# A computed minibinder interface on a GP-PDE domain-containing protein from Campylobacterota

The target is the GP-PDE domain-containing protein from Campylobacterota, possibly as a single domain, and the binder is a 93-residue minibinder.

Target sequence: MRFLKLFKSPSLIAAHRGFSHFNPENTLKALEFSVGRCDFIEIDVQLSRDKKAVIFHDQTLRRTTNIDKDFKVYELSYKELSKLDYGSWFDGIYEPMLDLKTALGFSKKHKMPLNIELKDTSEFCSDAEFVFIVLSLIESFEMQEEILLSSFRHEYLAIIKEMQPNISTAILVEDALPKNPIEYLVALDAKAYNISDELADAKTVKSLRESDIFVNVYTINDEKRAKELFFMGVNAIFSDKLIK

Starting binder sequence: MKDYRKFFEFALDNMGMSEERAEKMVDFMEKHDLMKKIKLADDDDSDMSDEEREEFEDAIEKFSEKFPGVGNFLEYALRNGSAKDILRIFLNS

Folding the sequences together gives this model.
Amino acid sequence: MRFLKLFKSPSLIAAHRGFSHFNPENTLKALEFSVGRCDFIEIDVQLSRDKKAVIFHDQTLRRTTNIDKDFKVYELSYKELSKLDYGSWFDGIYEPMLDLKTALGFSKKHKMPLNIELKDTSEFCSDAEFVFIVLSLIESFEMQEEILLSSFRHEYLAIIKEMQPNISTAILVEDALPKNPIEYLVALDAKAYNISDELADAKTVKSLRESDIFVNVYTINDEKRAKELFFMGVNAIFSDKLIK
Amino acid sequence: MKDYRKFFEFALDNMGMSEERAEKMVDFMEKHDLMKKIKLADDDDSDMSDEEREEFEDAIEKFSEKFPGVGNFLEYALRNGSAKDILRIFLNS
């Protein structure tokens, strides 16, 4: 509930993976850069082979690490993942792995709200177990009211509400809204749609906002487009850049 | 504790639970034979009496009051036929 109080203010900026234009995405360095420069930070969570929650976007490791073979994240143990370099791909400077425990501790210390995206791990881990691990870590920090959880796998959002109804959730969509988007959101007890830029037209945003549904748009790196979206009534944009 | 050693370690390592809280949770599970009862409830050929089933439901409810995160997971998994997830996480196989 405290996370949703951010939406009382207009024109919010979310640091997408910690402002990935300036620092290697989903690293502690990226989060440190973001404090004082955004309203909240967006990060991505997955599982290691031994079911530890790590902060990482892609299904496979090659793009943003120094690994040779393009392993899936869940194919390596936490220890094996922790030996990789998460920064040199970006600027030649070593960065350690970020995990969910560290990200939550950071958020609590700096009072920096997080939107945490649960990546689709259904080929590796049951939906209930993955959600349980994420919720248990959030609970251990007493941060249930400080977090927005989102996923493209809407099954996770339903399970989140059964296990922890007090955590705010956002429905991620890319190609199309559900047929009855207001009813669909109510059925999931979600509070927001996080939609792709391609879906964000004035009619769609107006319809959702008139129903008291928060609307956030990803990924917006152009200042003119950001102003257009905010004028339409969009609550937040996810950006890789400093566009304020 | 030996039947729950894997789960105790999982609670510390994967769930961020304190050692003290994890010990209390495992002690409750042992006292009430929760994993044995979950195995019986999941078995199609279970001999669980109506009285045993009521005791199990009472124990799960009391557990969830003390450990709501894990309790909510147990209740979800049991309602949705996912007891294998419980057994995999909680037992040393």
């Amino acid at each position: 509930m405290r996370f949703l109080k951010l939406f009382k203010s207009p024109s919010l900026i979310a640091a997408h993976r910690g402002f990935s234009h300036f620092n290697p995405e989903n690293t502690l360095k990226a989060l440190e850069f973001s404090v004082g420069r955004c309203d909240f930070i967006e990060i991505d969570v997955q599982l290691s082979r031994d079911k530890k929650a790590v902060i990482f976007h892609d299904q496979t490791l090659r793009r943003t690490t120094n690994i040779d073979k393009d392993f899936k994240v869940y194919e390596l143990s936490y220890k094996e993942l922790s030996k990789l370099d998460y920064g040199s791909w970006f600027d030649g400077i070593y960065e350690p792995m970020l995990d969910l425990k560290t990200a939550l501790g950071f958020s609590k210390k700096h009072k920096m709200p997080l939107n945490i995206e649960l990546k689709d791990t259904s080929e590796f881990c049951s939906d209930a177990e993955f959600v349980f691990i994420v919720l248990s870590l959030i609970e251990s920090f007493e941060m249930q009211e400080e977090i927005l959880l989102s996923s493209f796998r809407h099954e996770y959002l339903a399970i989140i509400k059964e296990m922890q109804p007090n955590i705010s959730t956002a429905i991620l969509v890319e190609d199309a809204l559900p047929k009855n988007p207001i009813e669909y959101l109510v059925a999931l007890d979600a509070k927001a749609y996080n939609i792709s830029d391609e879906l964000a037209d004035a009619k769609t945003v107006k319809s959702l906002r008139e129903s008291d549904i928060f609307v956030n748009v990803y990924t917006i790196n152009d200042e003119k487009r950001a102003k257009e979206l905010f004028f339409m009534g969009v609550n937040a944009i996810f950006s890789d850049k400093l566009i304020k | 504790m030996k039947d729950y050693r894997k789960f105790f370690e999982f609670a510390l390592d994967n769930m961020g639970m304190s050692e003290e809280r994890a010990e209390k949770m495992v002690d409750f599970m042992e006292k009430h034979d929760l994993m044995k009862k979950i195995k019986l409830a999941d078995d199609d050929d279970s001999d669980m009496s109506d009285e045993e089933r009521e005791e199990f439901e009472d124990a799960i409810e009391k557990f969830s009051e003390k450990f709501p995160g894990v309790g909510n997971f147990l209740e979800y998994a049991l309602r949705n036929g996912s007891a294998k997830d419980i057994l995999r996480i909680f037992l040393n196989s």

Every structure, and every effect on binding reported here, was computed by scoring the interface of a model's predicted complex; none was measured in the laboratory.

## The helix 5 aromatics and the start of helix 1

The first mutant carried a single mutation, Y76T, in helix 5 of the binder. In the parent sequence, Y76 lay against A128, I159, E162 and M163 of the target. The mutation is predicted to be strongly harmful, and the parent sequence was kept. T76 could not be placed with confidence, so its contacts are unknown. Threonine is much smaller than tyrosine and has no ring, which probably left this largely hydrophobic patch poorly covered.

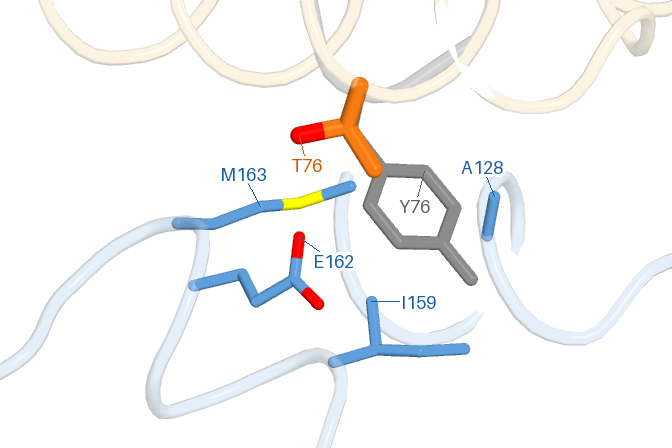
Y76T, with the old side chain in gray, the new one in orange and target residues A128, I159, E162 and M163 in blue, the variant being laid onto the earlier design's pose. Each close-up shows one of several predicted models, with close polar atoms joined by dashes; the text goes by what most predictions agree on, which may be fewer bonds.

The second mutant combined F10N in helix 1, G16T in the loop that follows it, and G69H in helix 5. F10 packed against target I133, while G16 lay near L137 and S140, and G69 near F132 and E139, both with only slight contact. Together the three mutations are expected to reduce affinity greatly, and none was retained. The model gave no reliable placement for the new residues. Replacing the hydrophobic F10 with polar asparagine may have weakened the contact with I133, but the three effects cannot be separated.

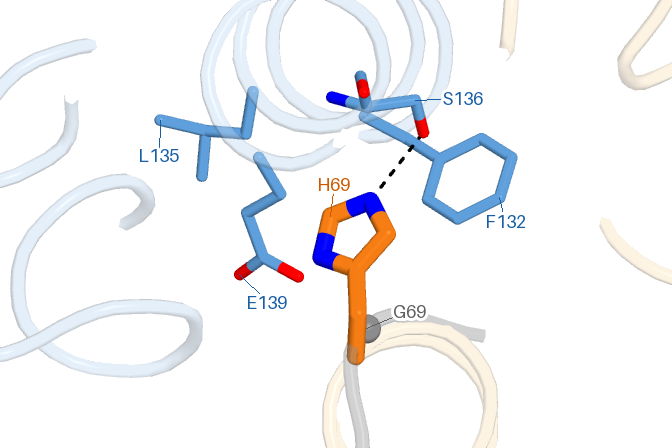
G69H, shown with target residues F132, L135, S136 and E139.

The next mutant paired F10W with F73Y. F10 again started from its contact with I133; F73, in helix 5, packed against A128, F132 and M163 of the target. Binding is predicted to diminish sharply, so the parent sequence stayed unchanged. Neither new side chain was positioned reliably. Both replacements are aromatic, so loss of a ring cannot be the explanation; the larger tryptophan or the added tyrosine hydroxyl may have fitted poorly.

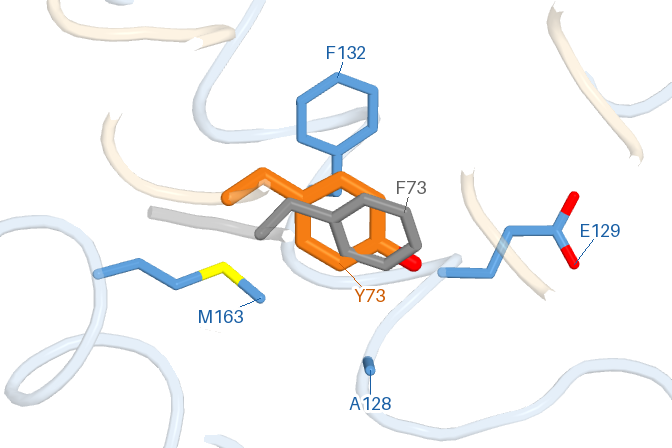
F73Y, shown with target residues A128, E129, F132 and M163.

Position 76 was then changed alone, by Y76H. The tyrosine being replaced still rested on A128, I159, E162 and M163. This mutation is computed to be highly unfavorable and was not carried forward. With no dependable pose for H76, the contacts do not explain the loss. Histidine's smaller, more polar ring may have suited the patch less well, though this is tentative.

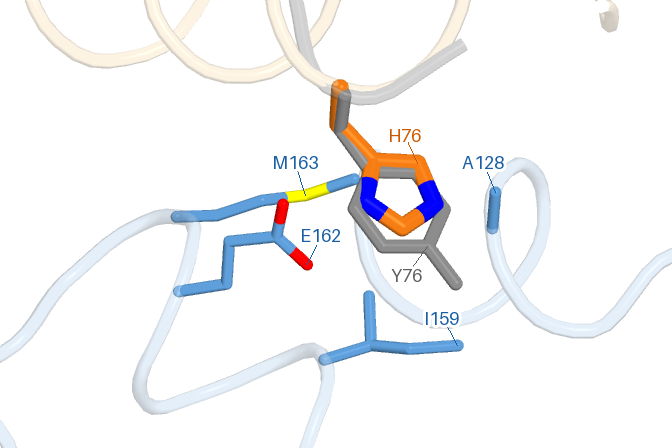
Y76H, shown with target residues A128, I159, E162 and M163.

## Helix 1 on F132, and the salt bridge to E162

The mutation M15L was made in helix 1, where M15 packed against F132 and S136 of the target. Computed binding goes up by a large margin, and L15 became part of the parent sequence. Because it was the only change, the gain belongs to it. L15 kept both contacts and added one with I133. A likely reason is that the compact, branched leucine side chain suits this hydrophobic surface better than the long, flexible methionine.

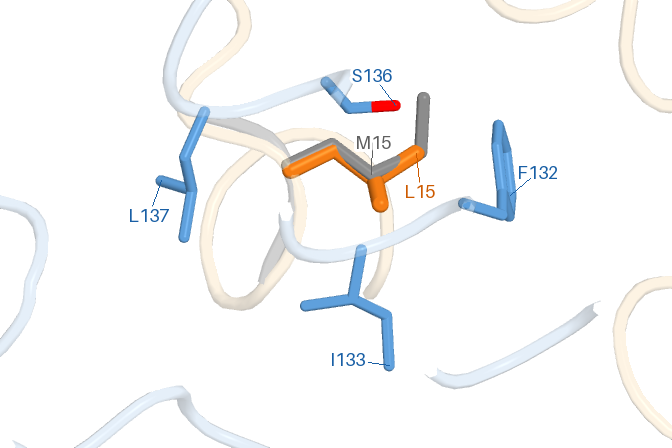
M15L, shown with target residues F132, I133, S136 and L137.

The following mutant joined D13W in helix 1 to F73V and R79K in helix 5. In the parent sequence, D13 made slight contact with target K52, F73 covered A128, F132 and M163, and R79 formed a salt bridge with E162. The combination is predicted to be very harmful, and all three mutations were dropped. No trustworthy contacts were obtained for the new residues. R79K preserves the positive charge, so charge loss is not the cause; the much smaller valine at position 73 may have contributed.

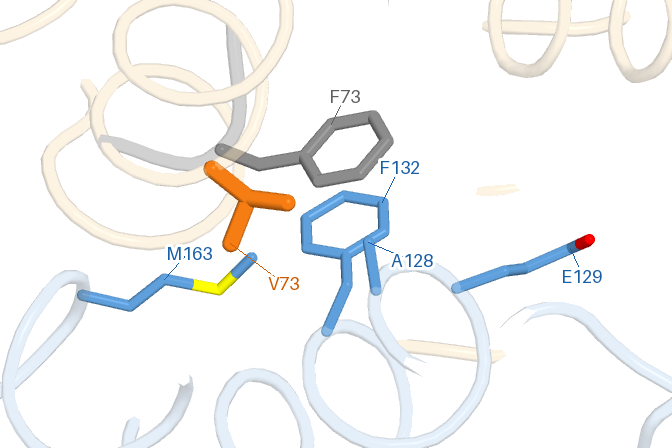
F73V, shown with target residues A128, E129, F132 and M163, the variant being laid onto the earlier design's pose.

Two helix 5 mutations, P68F and R79L, were tested next. P68 lay beside target E139 with little contact, whereas R79 held its salt bridge with E162. The pair is expected to reduce affinity severely, and the parent sequence remained in place. The positions of F68 and L79 were too uncertain to interpret. Leucine cannot replace the charge of R79, which probably left E162 without that partner, although P68F may also have done harm.

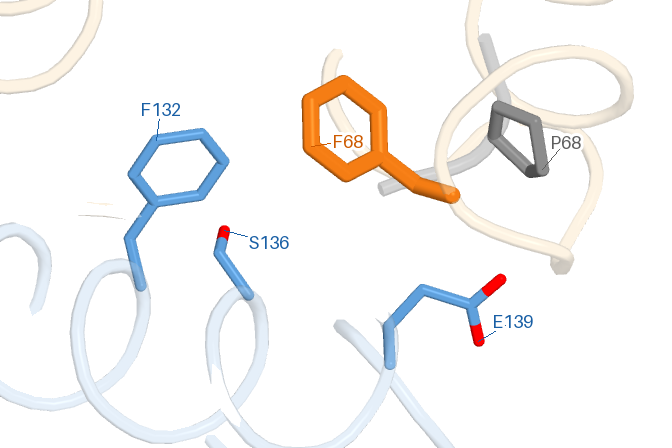
P68F, shown with target residues F132, S136 and E139.

## The F132–E139 side of helix 5

The next mutant contained G69T in helix 5 and D85L in helix 6. G69 had only slight contact with F132 and E139, and D85 with S126. Together the mutations are predicted to be helpful, and both entered the parent sequence. T69 packed against F132, L135 and S136; its side chain hydrogen-bonded to E139 and Q164, and its backbone also bonded to E139. L85 lightly touched S126, A128 and E129. Threonine supplies a side chain that glycine lacks, which plausibly accounts for part of the gain, but D85L was not tested separately.

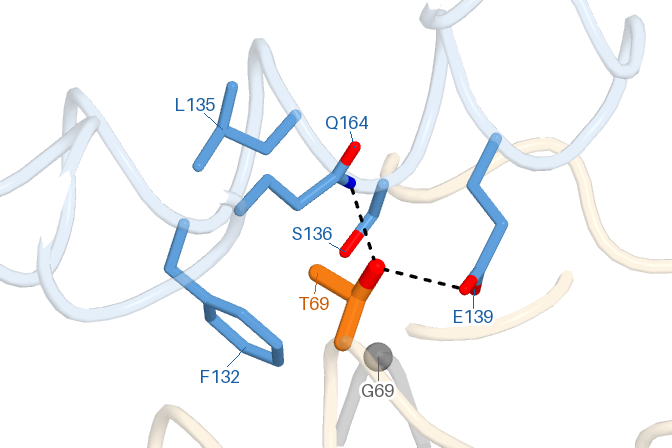
G69T, shown with target residues F132, L135, S136, E139 and Q164.

To this new parent sequence were added M17F, in the loop after helix 1, and V70T and N80R, both in helix 5. V70 packed against F132; M17 and N80 had no lasting contact with the target. The set is computed to be favorable, and all three mutations were carried forward. F17 still made no steady contact, and T70 remained on F132. R80 formed a salt bridge with E162, the D13 backbone gained a hydrogen bond to K52, and T69 lost its packing on S136. The added positive charge opposite E162 is a plausible contributor, though no variant isolated it.

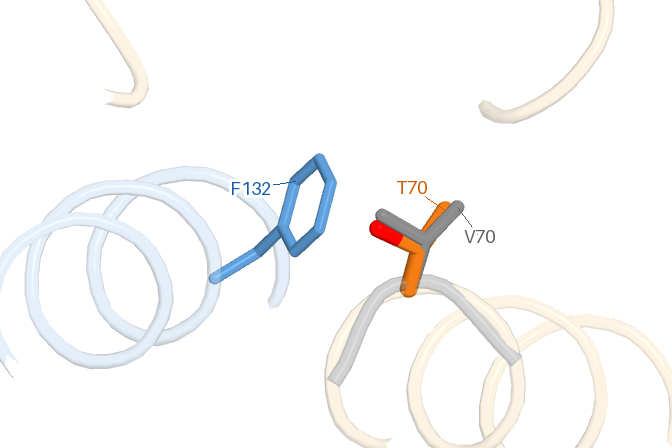
V70T, shown with target residue F132.

The mutant that followed brought together L15K in helix 1, N72L in helix 5 and F90Y in helix 6. L15 packed on F132, I133 and S136. The N72 side chain hydrogen-bonded to the backbone of M163 and also packed against that residue, while F90 just reached F132. The combination is predicted to diminish binding strongly, and it was set aside. None of the three new side chains had a reliable pose. Lysine places a charge where L15 met a largely hydrophobic surface, and leucine cannot supply N72's side-chain hydrogen bond; either change could have been costly.

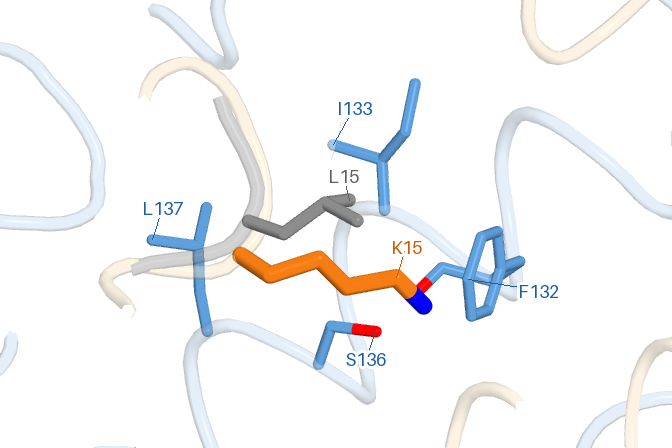
L15K, shown with target residues F132, I133, S136 and L137, the variant being laid onto the earlier design's pose.

## Position 76 revisited, and both ends of the contact

Y76H was tried again, now in a parent sequence carrying M15L, G69T, D85L, M17F, V70T and N80R. Y76 still contacted A128, I159, E162 and M163. This time the mutation is predicted to be harmless, with binding essentially unchanged, and Y76 was retained. H76 packed on I159 and M163 and hydrogen-bonded to E162, but no longer packed on A128. Elsewhere, R21 formed a salt bridge with E139, and L85 packed on E129. These new polar contacts may have offset the lost packing; the effect of histidine evidently depends on the surrounding sequence.

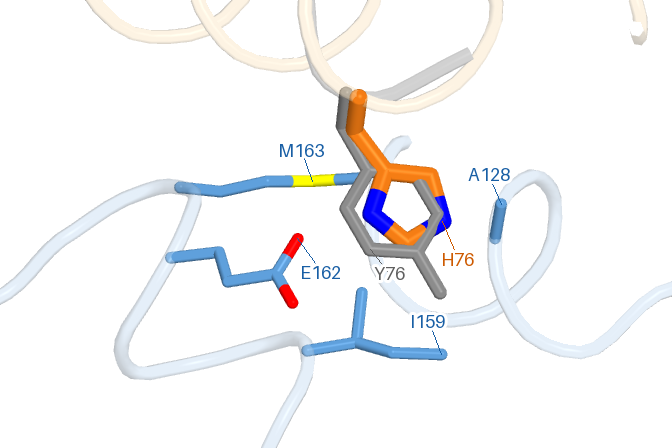
Y76H, shown with target residues A128, I159, E162 and M163.

Mutations at opposite ends of the interface, F10Q and R79E, were then combined. F10 packed on I133, and R79 was paired with E162. Computed binding goes down steeply, and the parent sequence was preserved. Neither Q10 nor E79 made a steady contact with the target. The D13 backbone bond to K52 disappeared, as did the N14 side-chain bonds to the backbone of D50 and K51. New contacts between G16 and S140, P68 and E139, and L85 and E129 did not compensate. Glutamate at position 79 has the same charge as E162, so repulsion is a likely part of the loss.

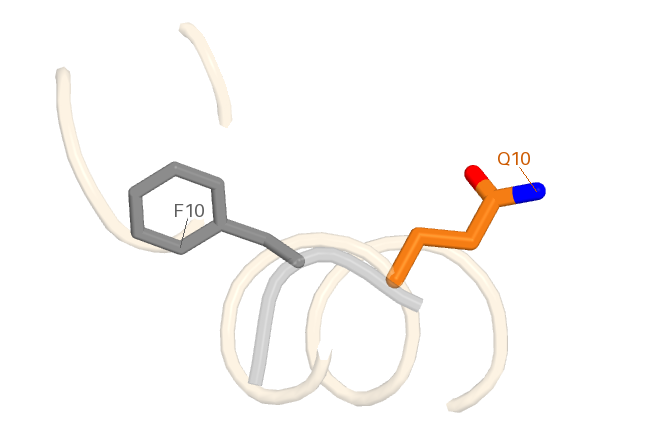
F10Q, with the old binder laid onto the new pose and no target residue close enough to be drawn.

## Helix 6 and the outlying positions

In helix 6, I89D was combined with F90W. I89 packed on target E129, and F90 only grazed F132. The pair is predicted to be harmful, though not among the most severe cases, and was not adopted. W90 did pack on F132, but D89 lost steady contact with the target and R88 lost its salt bridge with E129. L15, T69 and F73 each gained a contact, without rescuing the result. Aspartate brings a negative charge towards the negative E129, which may have disturbed this edge.

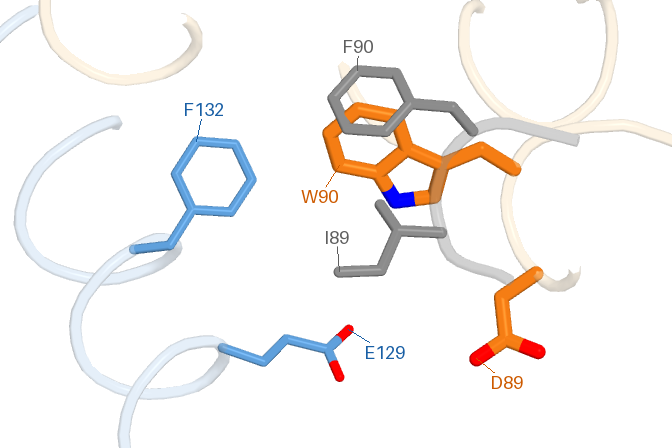
F90W and I89D, shown with target residues E129 and F132.

Another helix 5 pair consisted of P68V and R79Y. P68 again sat beside E139 with slight contact, and R79 still formed its salt bridge with E162. Affinity is expected to fall markedly, and neither mutation was kept. The new residues could not be placed confidently. Tyrosine is large but lacks arginine's positive charge, so losing the salt bridge is a reasonable, unproven explanation.

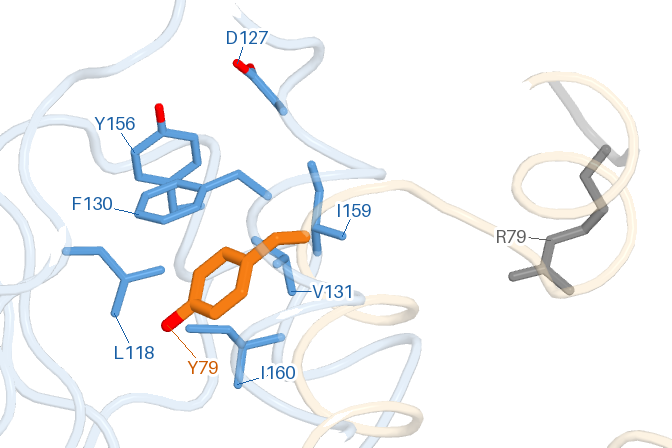
R79Y, shown with target residues L118, D127, F130, V131, Y156, I159 and I160, the variant being laid onto the earlier design's pose.

Three positions without steady target contact were changed together: E23Q in helix 2, K66V in helix 4 and L87A in helix 6. The combination is computed to be unfavorable, and the parent sequence was left as it stood. The new residues also made no steady contact, so the interface does not explain the drop. An indirect effect on the binder's own fold is possible.

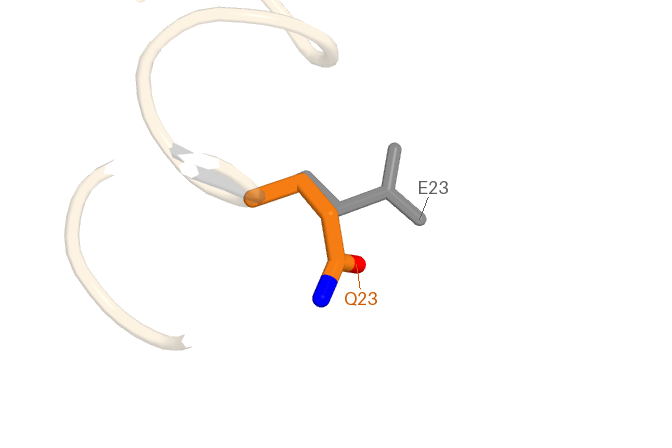
E23Q, with no target residue close enough to be drawn.

## The resulting complex

The best design overall was therefore the parent sequence carrying M15L, M17F, G69T, V70T, N80R and D85L. Its predicted binding is far better than that of the starting design.

Final binder sequence: MKDYRKFFEFALDNLGFSEERAEKMVDFMEKHDLMKKIKLADDDDSDMSDEEREEFEDAIEKFSEKFPTTGNFLEYALRRGSAKLILRIFLNS

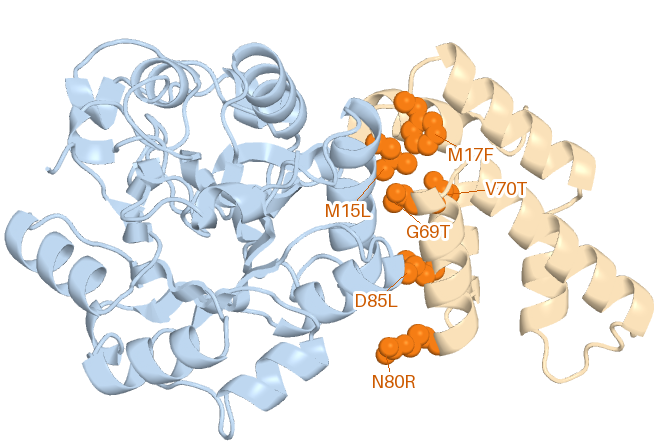
The whole final complex, with the target in pale blue, the binder in pale orange and the side chains that differ from the start as orange spheres.

## What this target wants from a binder

The predictions favor a hydrophobic core around F132, I133 and M163 of the target, framed by polar and charged contacts. In helix 1, leucine at position 15 has the clearest support, since M15L was tested alone. Phenylalanine at position 10 is also favored, although its replacements were always tested with other mutations.

In helix 5, F73 and Y76 cover the patch around A128 and M163. Threonine at position 76 is best avoided, while histidine was harmful in one background and neutral in another. Threonine at positions 69 and 70 is compatible with strong predicted binding, and N72 offers a side-chain hydrogen bond to the M163 backbone. Arginine at positions 79 and 80 suits the negative E162. Every replacement of R79, even by lysine, belonged to a harmful combination, so its own contribution remains unresolved.

At the edge, the predictions favor keeping I89 on E129 and R88 in its salt bridge with the same residue. Negative charge facing E129 or E162 looks unwise, as does a charged side chain at position 15. Positions away from the target are not automatically free to change.